The binder, a nanobody, covers a patch of β-strands and an adjoining loop on a minor tail protein from Anaerotruncus colihominis. The sequence used here may be a single domain of that protein.

Target sequence: MGFETFTKGMQDANEVLNRNFAAVETQLSSKAGAEPPQKFELPLAEGWTKYQQPYYQRNAFGEVTIWGSVKKDSAIGRGDVITTLPKGFWPPAPFETPAMKFVDGAPTAVMVFVHGNGQISTSATTSTGSAALSFIITYAGQ

Starting nanobody: QVQLVESGGGLVQAGGSLRLSCAASGSTLPILFMGWYRQAPGKQRELVAAIVLGVIIIYADSVKGRFTLSRDNAKNTVYLQMNSLKPEDTAVYYCNVFVTRSYWGQGTQVTVSS

A model of the two together, with the target as the first chain:
């Protein structure tokens, strides 16, 4: 939205100033001060449960953050899908990032894959359902 | 090569408190996991509490509300404050630190008498 311009010799410059300040006030109100983005509970695929409540969020700059800990009620298979994010939270391109597998034996590093369709899957495998995966994933949203 | 120094175990009456300490040294890489496991006689080793990926704090259900994990990042030290101790908390407590592999402490005995 543009502002009204001033000209030399203008009558009622106070009215133009007042309208421009009202427009500024409106614009500032719509941009609100920096508030924490709303976080949402990560929707877990069947067989997965929280170990520490996982969340996802998108901030005012479009950065998506996904974090928390999950466990599976049965053995984890390579490529198992942990969650599917709603549209609006998908990455611009698929990528992989490290995660920590623990509880089932000594902690180890594994990979999680963030797919372009919002699915997050894991390279982790377990023979039991006692392991947990922890992750912190950040990317620019579409 | 990571070295771990554990301290703080001992004998305490039920309802008492202990504070465990685990200091990690020798790593120039980020620590991705710092935490405590415990093993009672005849039982499998179980997770008690951990800081994962630097920010995610996990507690076993059996210790939530009674144990508090904290960290001094400047010293790469994790502390486990154990309050309201019960006889079932009796175990050897092991520090685990993950950098590029897991490192285990030697273990420290915690004994809670009834």
């Amino acid at each position: 939205m543009g502002f009204e311009t001033f000209t030399k010799g203008m009558q009622d410059a106070n009215e133009v100033l007042n309208r421009n300040f009202a427009a500024v006030e409106t614009q500032l109100s719509s941009k609100a001060g920096a508030e924490p983005p709303q976080k949402f509970e990560l929707p877990l695929a069947e067989g997965w449960t929280k170990y520490q409540q996982p969340y996802y969020q998108r901030n005012a700059f479009g950065e998506v953050t996904i974090w928390g800990s999950v466990k599976k009620d049965s053995a984890i298979g390579r490529g198992d899908v942990i969650t599917t994010l709603p549209k609006g939270f998908w990455p611009p391109a698929p990528f992989e990032t490290p995660a920590m597998k623990f509880v089932d034996g000594a902690p180890t590093a594994v990979m999680v894959f963030v797919h372009g369709n919002g699915q997050i899957s894991t390279s982790a495998t377990t023979s039991t359902g006692s392991a947990a995966l922890s992750f912190i994933i950040t990317y620019a949203g579409q | 090569q990571v070295q771990l120094v554990e301290s703080g175990g001992g004998l305490v009456q039920a309802g008492g408190s202990l504070r465990l300490s685990c200091a990690a040294s020798g790593s120039t890489l980020p620590i991705l996991f710092m935490g405590w496991y415990r093993q009672a006689p005849g039982k499998q080793r179980e997770l008690v509490a951990a800081i994962v990926l630097g920010v995610i704090i996990i507690y076993a259900d059996s210790v939530k509300g009674r144990f508090t994990l904290s960290r001094d990042n400047a010293k790469n030290t994790v502390y486990l404050q154990m309050n309201s101790l019960k006889p079932e908390d009796t175990a050897v407590y092991y520090c685990n630190v993950f950098v590029t592999r897991s490192y285990w402490g030697q273990g420290t005995q915690v004994t809670v008498s009834s």

Residues are numbered sequentially along each chain, not by an antibody scheme. At the start, CDR2 lies across the target's strands, touching Y51, Q52, G68, M100, F102 and S134 to I136. CDR1 meets target M100, F102 and P107, while CDR3 and the framework gather around the loop bearing P107. All structures and effects on binding described here are computed, not measured.

## Mutant 1: positions 53 and 56

Engagement of the target by the L53F/I56N variant is predicted to intensify. Binder F53 keeps the leucine's contacts with target M100, S134, F135 and I136, and also reaches A99. Whereas I56 merely rests against target G68 and I136, N56 forms hydrogen bonds to S134 and the backbone of G68 and F135. The ring probably covers more surface while the amide satisfies polar groups on the strands. Both replacements are carried forward.

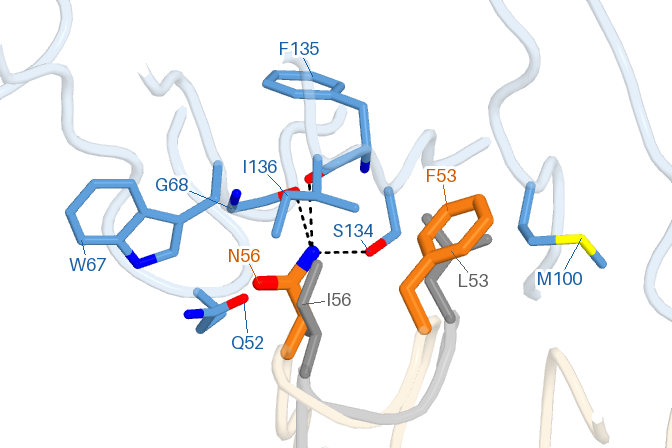
I56N and L53F near target Q52, G68, M100 and S134 to I136, with old side chains gray, new ones orange and target residues blue. Here and below, any dashes link polar atoms that lie close in one sampled model; only those that persist from model to model count as bonds in the text.

## Mutant 2: positions 30 and 102

Carrying P30R and S102N, the binder is expected to attach more firmly. Binder N102 preserves the serine's hydrogen bond to the backbone of target P107 and also packs against that proline, a plausible source of the gain. Position 30 has no lasting target contact with either residue, although an indirect effect on CDR1 is possible. Both replacements are kept.

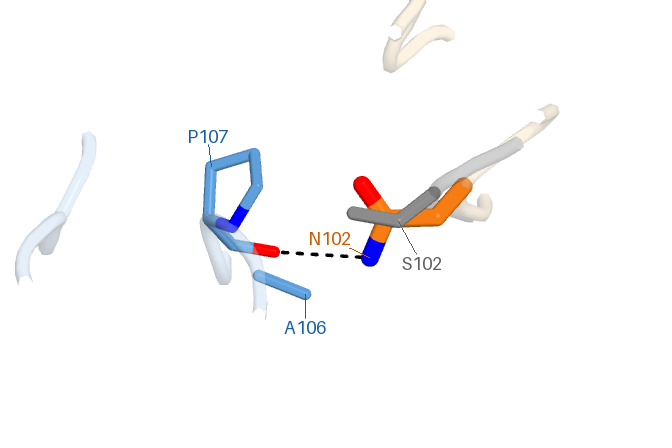
S102N beside target A106 and P107.

## Mutant 3: positions 52 and 56

For V52I with N56T, the computed call is that binding is sharply down. Binder I52 adds a contact with target F102, but T56 only grazes the target. The asparagine's hydrogen bonds, which by now include target Q52, disappear. Threonine is polar, yet probably too short to bridge the same partners.

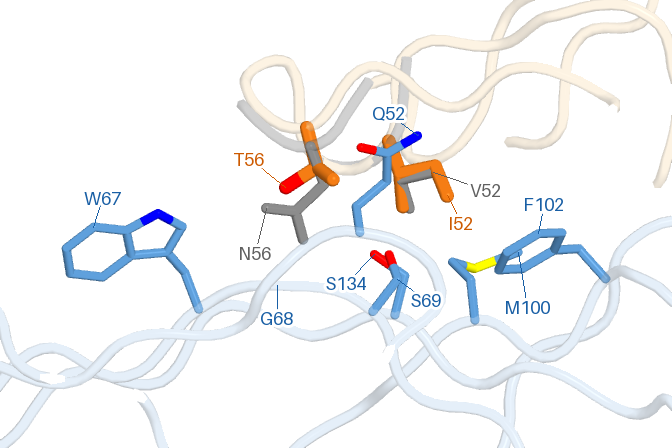
N56T and V52I among target Q52, G68, S69, M100, F102 and S134.

## Mutant 4: positions 59 and 102

The Y59H/N102R variant shows a large predicted loss relative to the best design so far. Binder position 59 hardly reaches target Y51 with either ring. Binder R102 lies against target A106 and P107 but lacks the backbone hydrogen bond, and binder Y37 loses P107. A long, charged side chain may fit this loop poorly.

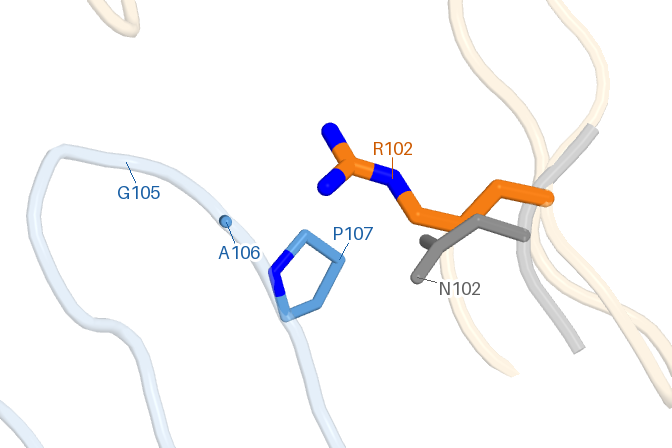
N102R beside target G105, A106 and P107.

## Mutant 5: positions 56 and 57

Modelled engagement wanes with N56L and I57S. Binder L56 exchanges the asparagine's hydrogen bonds for packing against target W67 and I136. Binder S57 makes a backbone hydrogen bond to target Q52, which I57 only brushes, but these additions apparently cannot make up for the lost polar network.

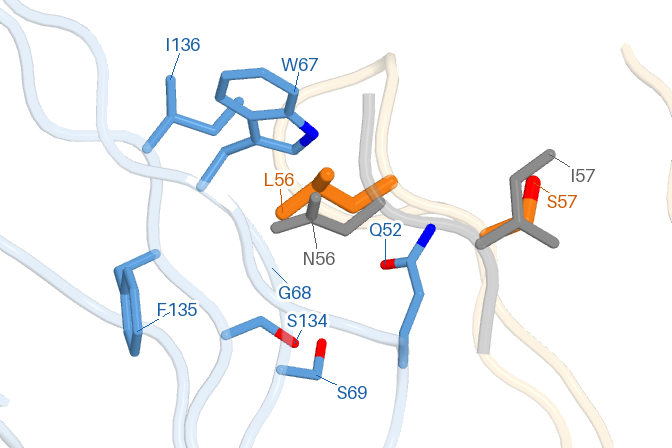
N56L and I57S near target Q52, W67, G68 and S134 to I136.

## Mutant 6: positions 33 and 58

With F33L and I58T, the binder is predicted to attach much less firmly. Binder F33 spans target M100, F102 and P107, whereas leucine reaches only P107. Binder T58 still meets target Y51 and F102, but brings a hydroxyl to an aromatic patch. Either change could weaken the hydrophobic packing.

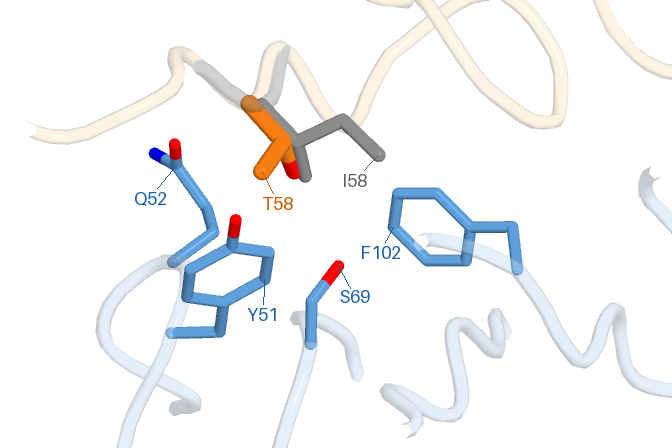
I58T near target Y51, Q52, S69 and F102.

## Mutant 7: positions 29 and 58

The prediction for L29G with I58V is that binding is up. Binder V58 retains the isoleucine's contacts with target Y51 and F102, and position 29 stays clear of the interface. Elsewhere, binder R45 comes to rest on target G105. These contacts do not clearly explain the gain or show which replacement supplies it. Both join the best design so far.

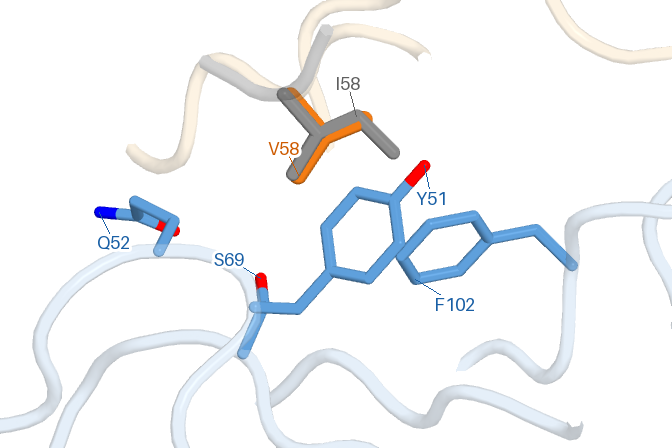
I58V near target Y51, Q52, S69 and F102.

## Mutant 8: positions 55 and 102

For the V55W/N102M variant, computed binding falls far below that of the best design so far. The nanobody adopts a different pose, with W55 on target F61 instead of I136, and M102 on target P98 and M100 instead of P107. The indole's bulk or the loss of the amide's hydrogen bond may destabilize the earlier arrangement.

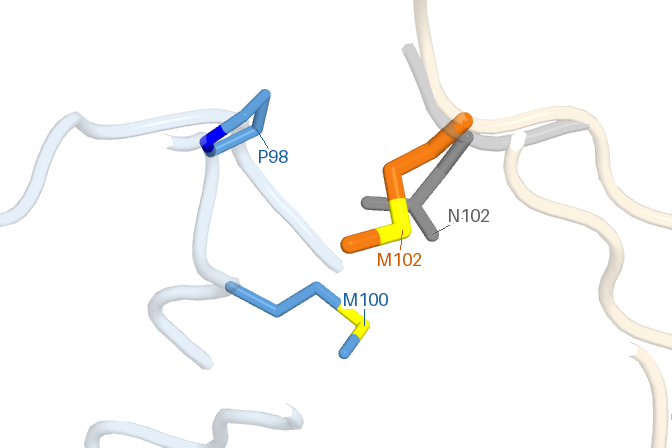
N102M near target P98 and M100, with the old binder laid onto the new pose.

## Mutant 9: positions 32 and 102

Engagement by the L32V/N102S variant is expected to weaken. Binder V32 still touches target M100, although neighbouring binder F33 no longer does. Binder S102 keeps the hydrogen bond to target P107 but gives up the packing. This agrees with mutant 2 in suggesting an advantage for asparagine, though neither comparison isolates it.

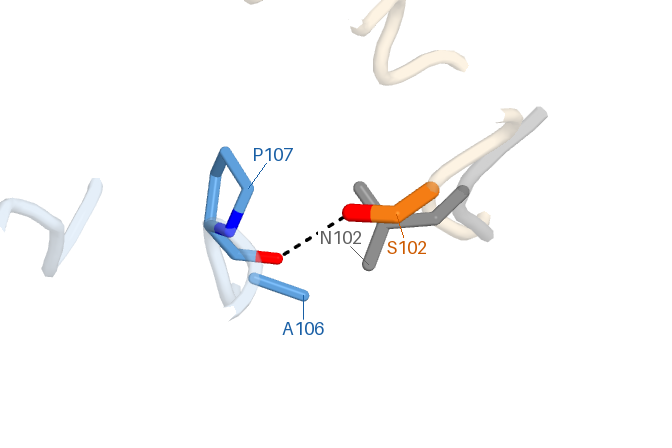
N102S beside target A106 and P107.

## Mutant 10: positions 52 and 56

Carrying V52S and N56V, the binder attaches less firmly in the model. Binder S52 scarcely reaches target M100 and S134, against which the valine packs. Binder V56 touches target G68 but has no polar side-chain group to replace the amide. Lost packing and lost hydrogen bonds may both contribute.

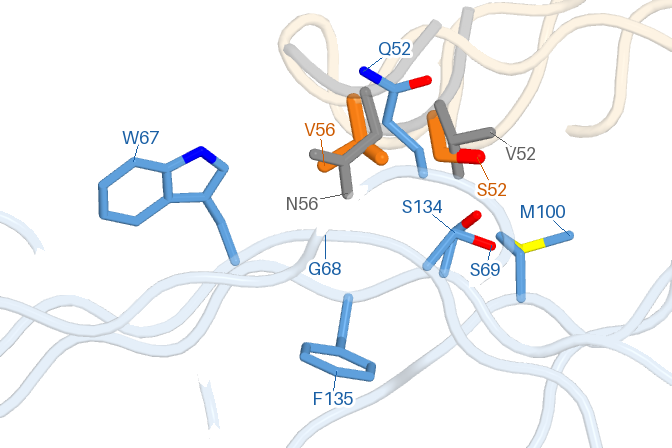
N56V and V52S near target Q52, G68, M100, S134 and F135.

## Mutant 11: positions 98 and 102

The computed call for F98E with N102K is a steep drop in binding. No reliable pose emerges, so the new contacts are unknown. In the best design so far, binder F98 lies on target M100 and A109, and N102 on target P107. These largely nonpolar surfaces probably offer little compensation for burying charges.

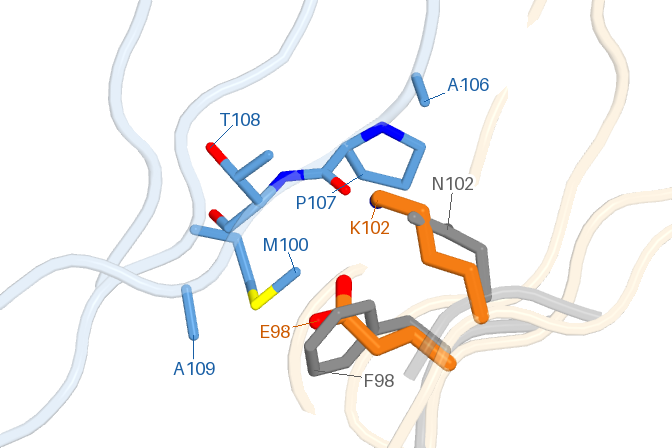
F98E and N102K near target M100, P107 and A109, with the variant laid onto the earlier design's pose.

## Mutant 12: positions 53 and 58

The F53L/V58I variant gives a predicted loss against the best design so far. Both replacements restore starting residues. Binder L53 lacks the ring's contacts with target A99 and S134, while I58 meets target Y51 and F102 as valine does. Binder R45 also leaves target G105. The result fits mutants 1 and 7 without separating the two positions.

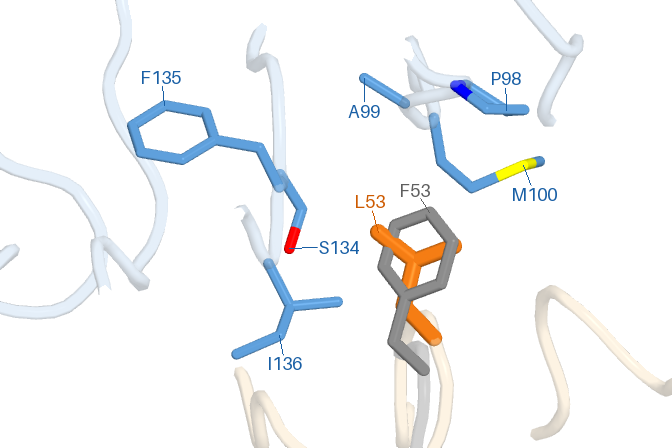
F53L near target A99, M100 and S134 to I136.

## Mutant 13: positions 33 and 98

Predicted engagement falls markedly with F33I and F98L. Binder I33 loses target F102 and L98 loses target A109, although both still touch M100. A new salt bridge between binder D61 and target K71 does not rescue the design. The aliphatic side chains probably cover this surface less fully than the rings.

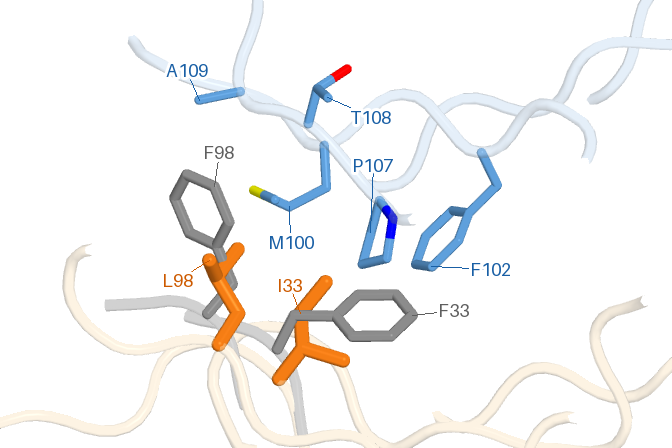
F33I and F98L among target M100, F102, P107 and A109.

## Mutant 14: positions 56 and 96

Bearing N56R and N96G, the binder is expected to hold far less firmly. Binder R56 rests on target G68 without reproducing the asparagine's hydrogen bonds, suggesting that geometry matters as well as polarity. Glycine at binder position 96 removes the side chain that packs against target P107.

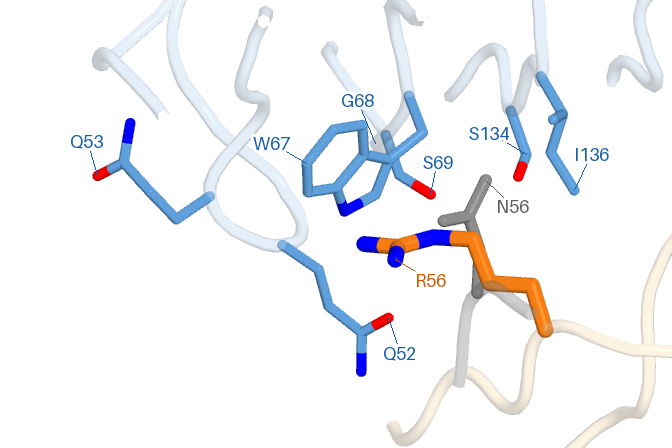
N56R near target Q52, W67, G68, S69 and S134.

## Mutant 15: positions 33 and 56

For F33K with N56Y, the model calls binding strongly down. It finds no dependable pose, so any explanation rests on the earlier contacts. Lysine would bring a charge to the hydrophobic patch at target M100, F102 and P107, and tyrosine may be too large for the amide's site by target G68 and S134.

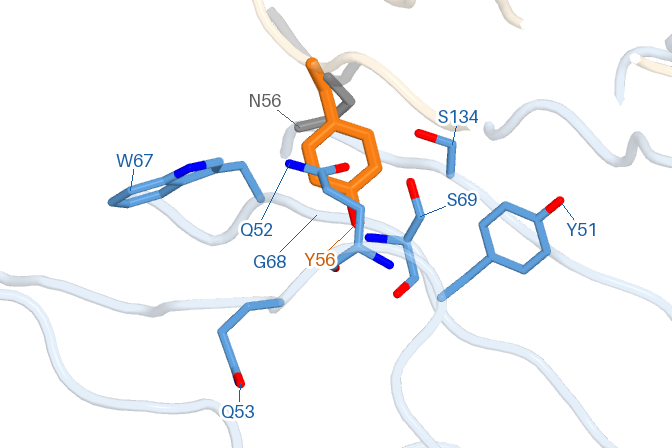
N56Y near target Q52, G68 and S134, with the variant laid onto the earlier design's pose.

## Mutant 16: positions 53 and 96

Predicted binding of the F53T/N96M variant lies well below that of the best design so far. Its placement on the target is also uncertain. Threonine is probably too small to cover the phenylalanine's site between target A99 and I136, while methionine at binder position 96 may crowd target P107.

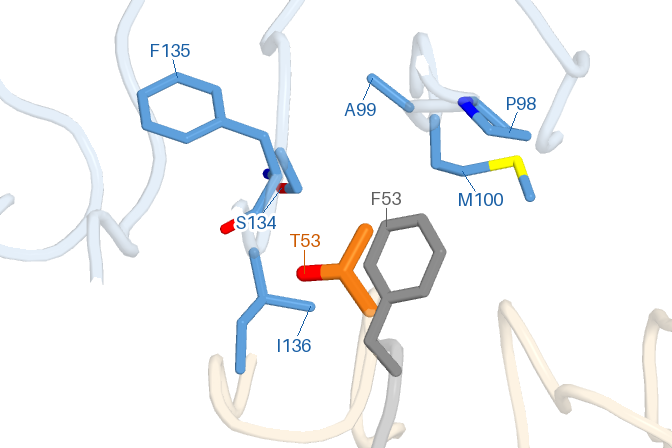
F53T near target A99, M100 and S134 to I136.

## Mutant 17: positions 53 and 59

Computed engagement declines steeply with F53W and Y59F. Binder W53 keeps the phenylalanine's contacts, reaches target P98 and adds a hydrogen bond to the backbone of S134. Binder F59 retains the tyrosine's backbone hydrogen bond to target Y51. These local contacts do not explain the loss. Elsewhere, binder F33 leaves target M100 and binder Y37 leaves target A106, so the larger ring may disturb the overall fit.

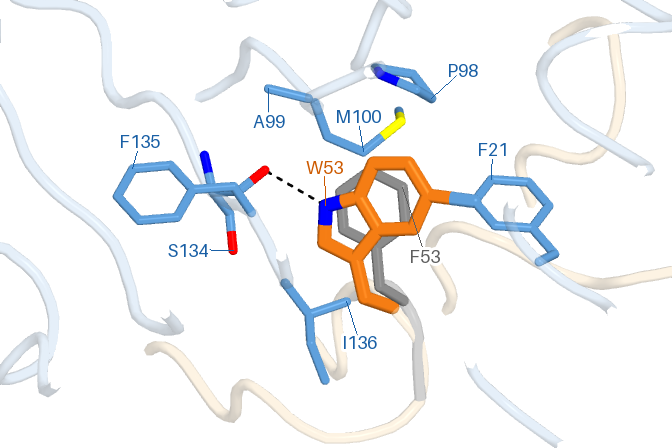
F53W near target P98 to M100 and S134 to I136, with the old binder laid onto the new pose.

## The resulting design and its interface

The best design overall is mutant 7, which carries L29G, P30R, L53F, I56N, I58V and S102N. It is predicted to bind far better than the starting nanobody, and its modelled interface is a confident one.

Final sequence: QVQLVESGGGLVQAGGSLRLSCAASGSTGRILFMGWYRQAPGKQRELVAAIVFGVNIVYADSVKGRFTLSRDNAKNTVYLQMNSLKPEDTAVYYCNVFVTRNYWGQGTQVTVSS

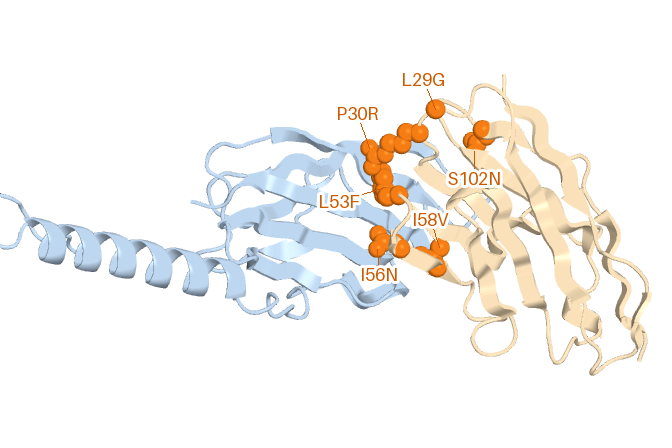
The final complex, with the target pale blue, the binder pale orange and the side chains that differ from the start shown as orange spheres.

Because every mutant pairs two replacements, preferences at single positions remain inferences. On the hydrophobic surface around target M100, the predictions favor phenylalanine at binder positions 33, 53 and 98, supported by L32 and V52. Binder position 58 appears to suit a compact nonpolar residue, with valine meeting target Y51 and F102.

At the polar sites, the predictions favor asparagine. Binder N56 links target Q52 and S134 with the backbone of G68 and F135, and binder N102 both packs against target P107 and bonds to its backbone. Binder N96 and the framework residues Y37, R45 and W104 complete the hold on the target loop from G105 to P107.

The predictions argue against shrinking or charging the phenylalanines, giving up the amide at binder position 56, and placing long side chains at binder position 102. Tryptophan at binder position 53 or 55 also accompanies large predicted losses, so a close fit appears more useful on this surface than added bulk.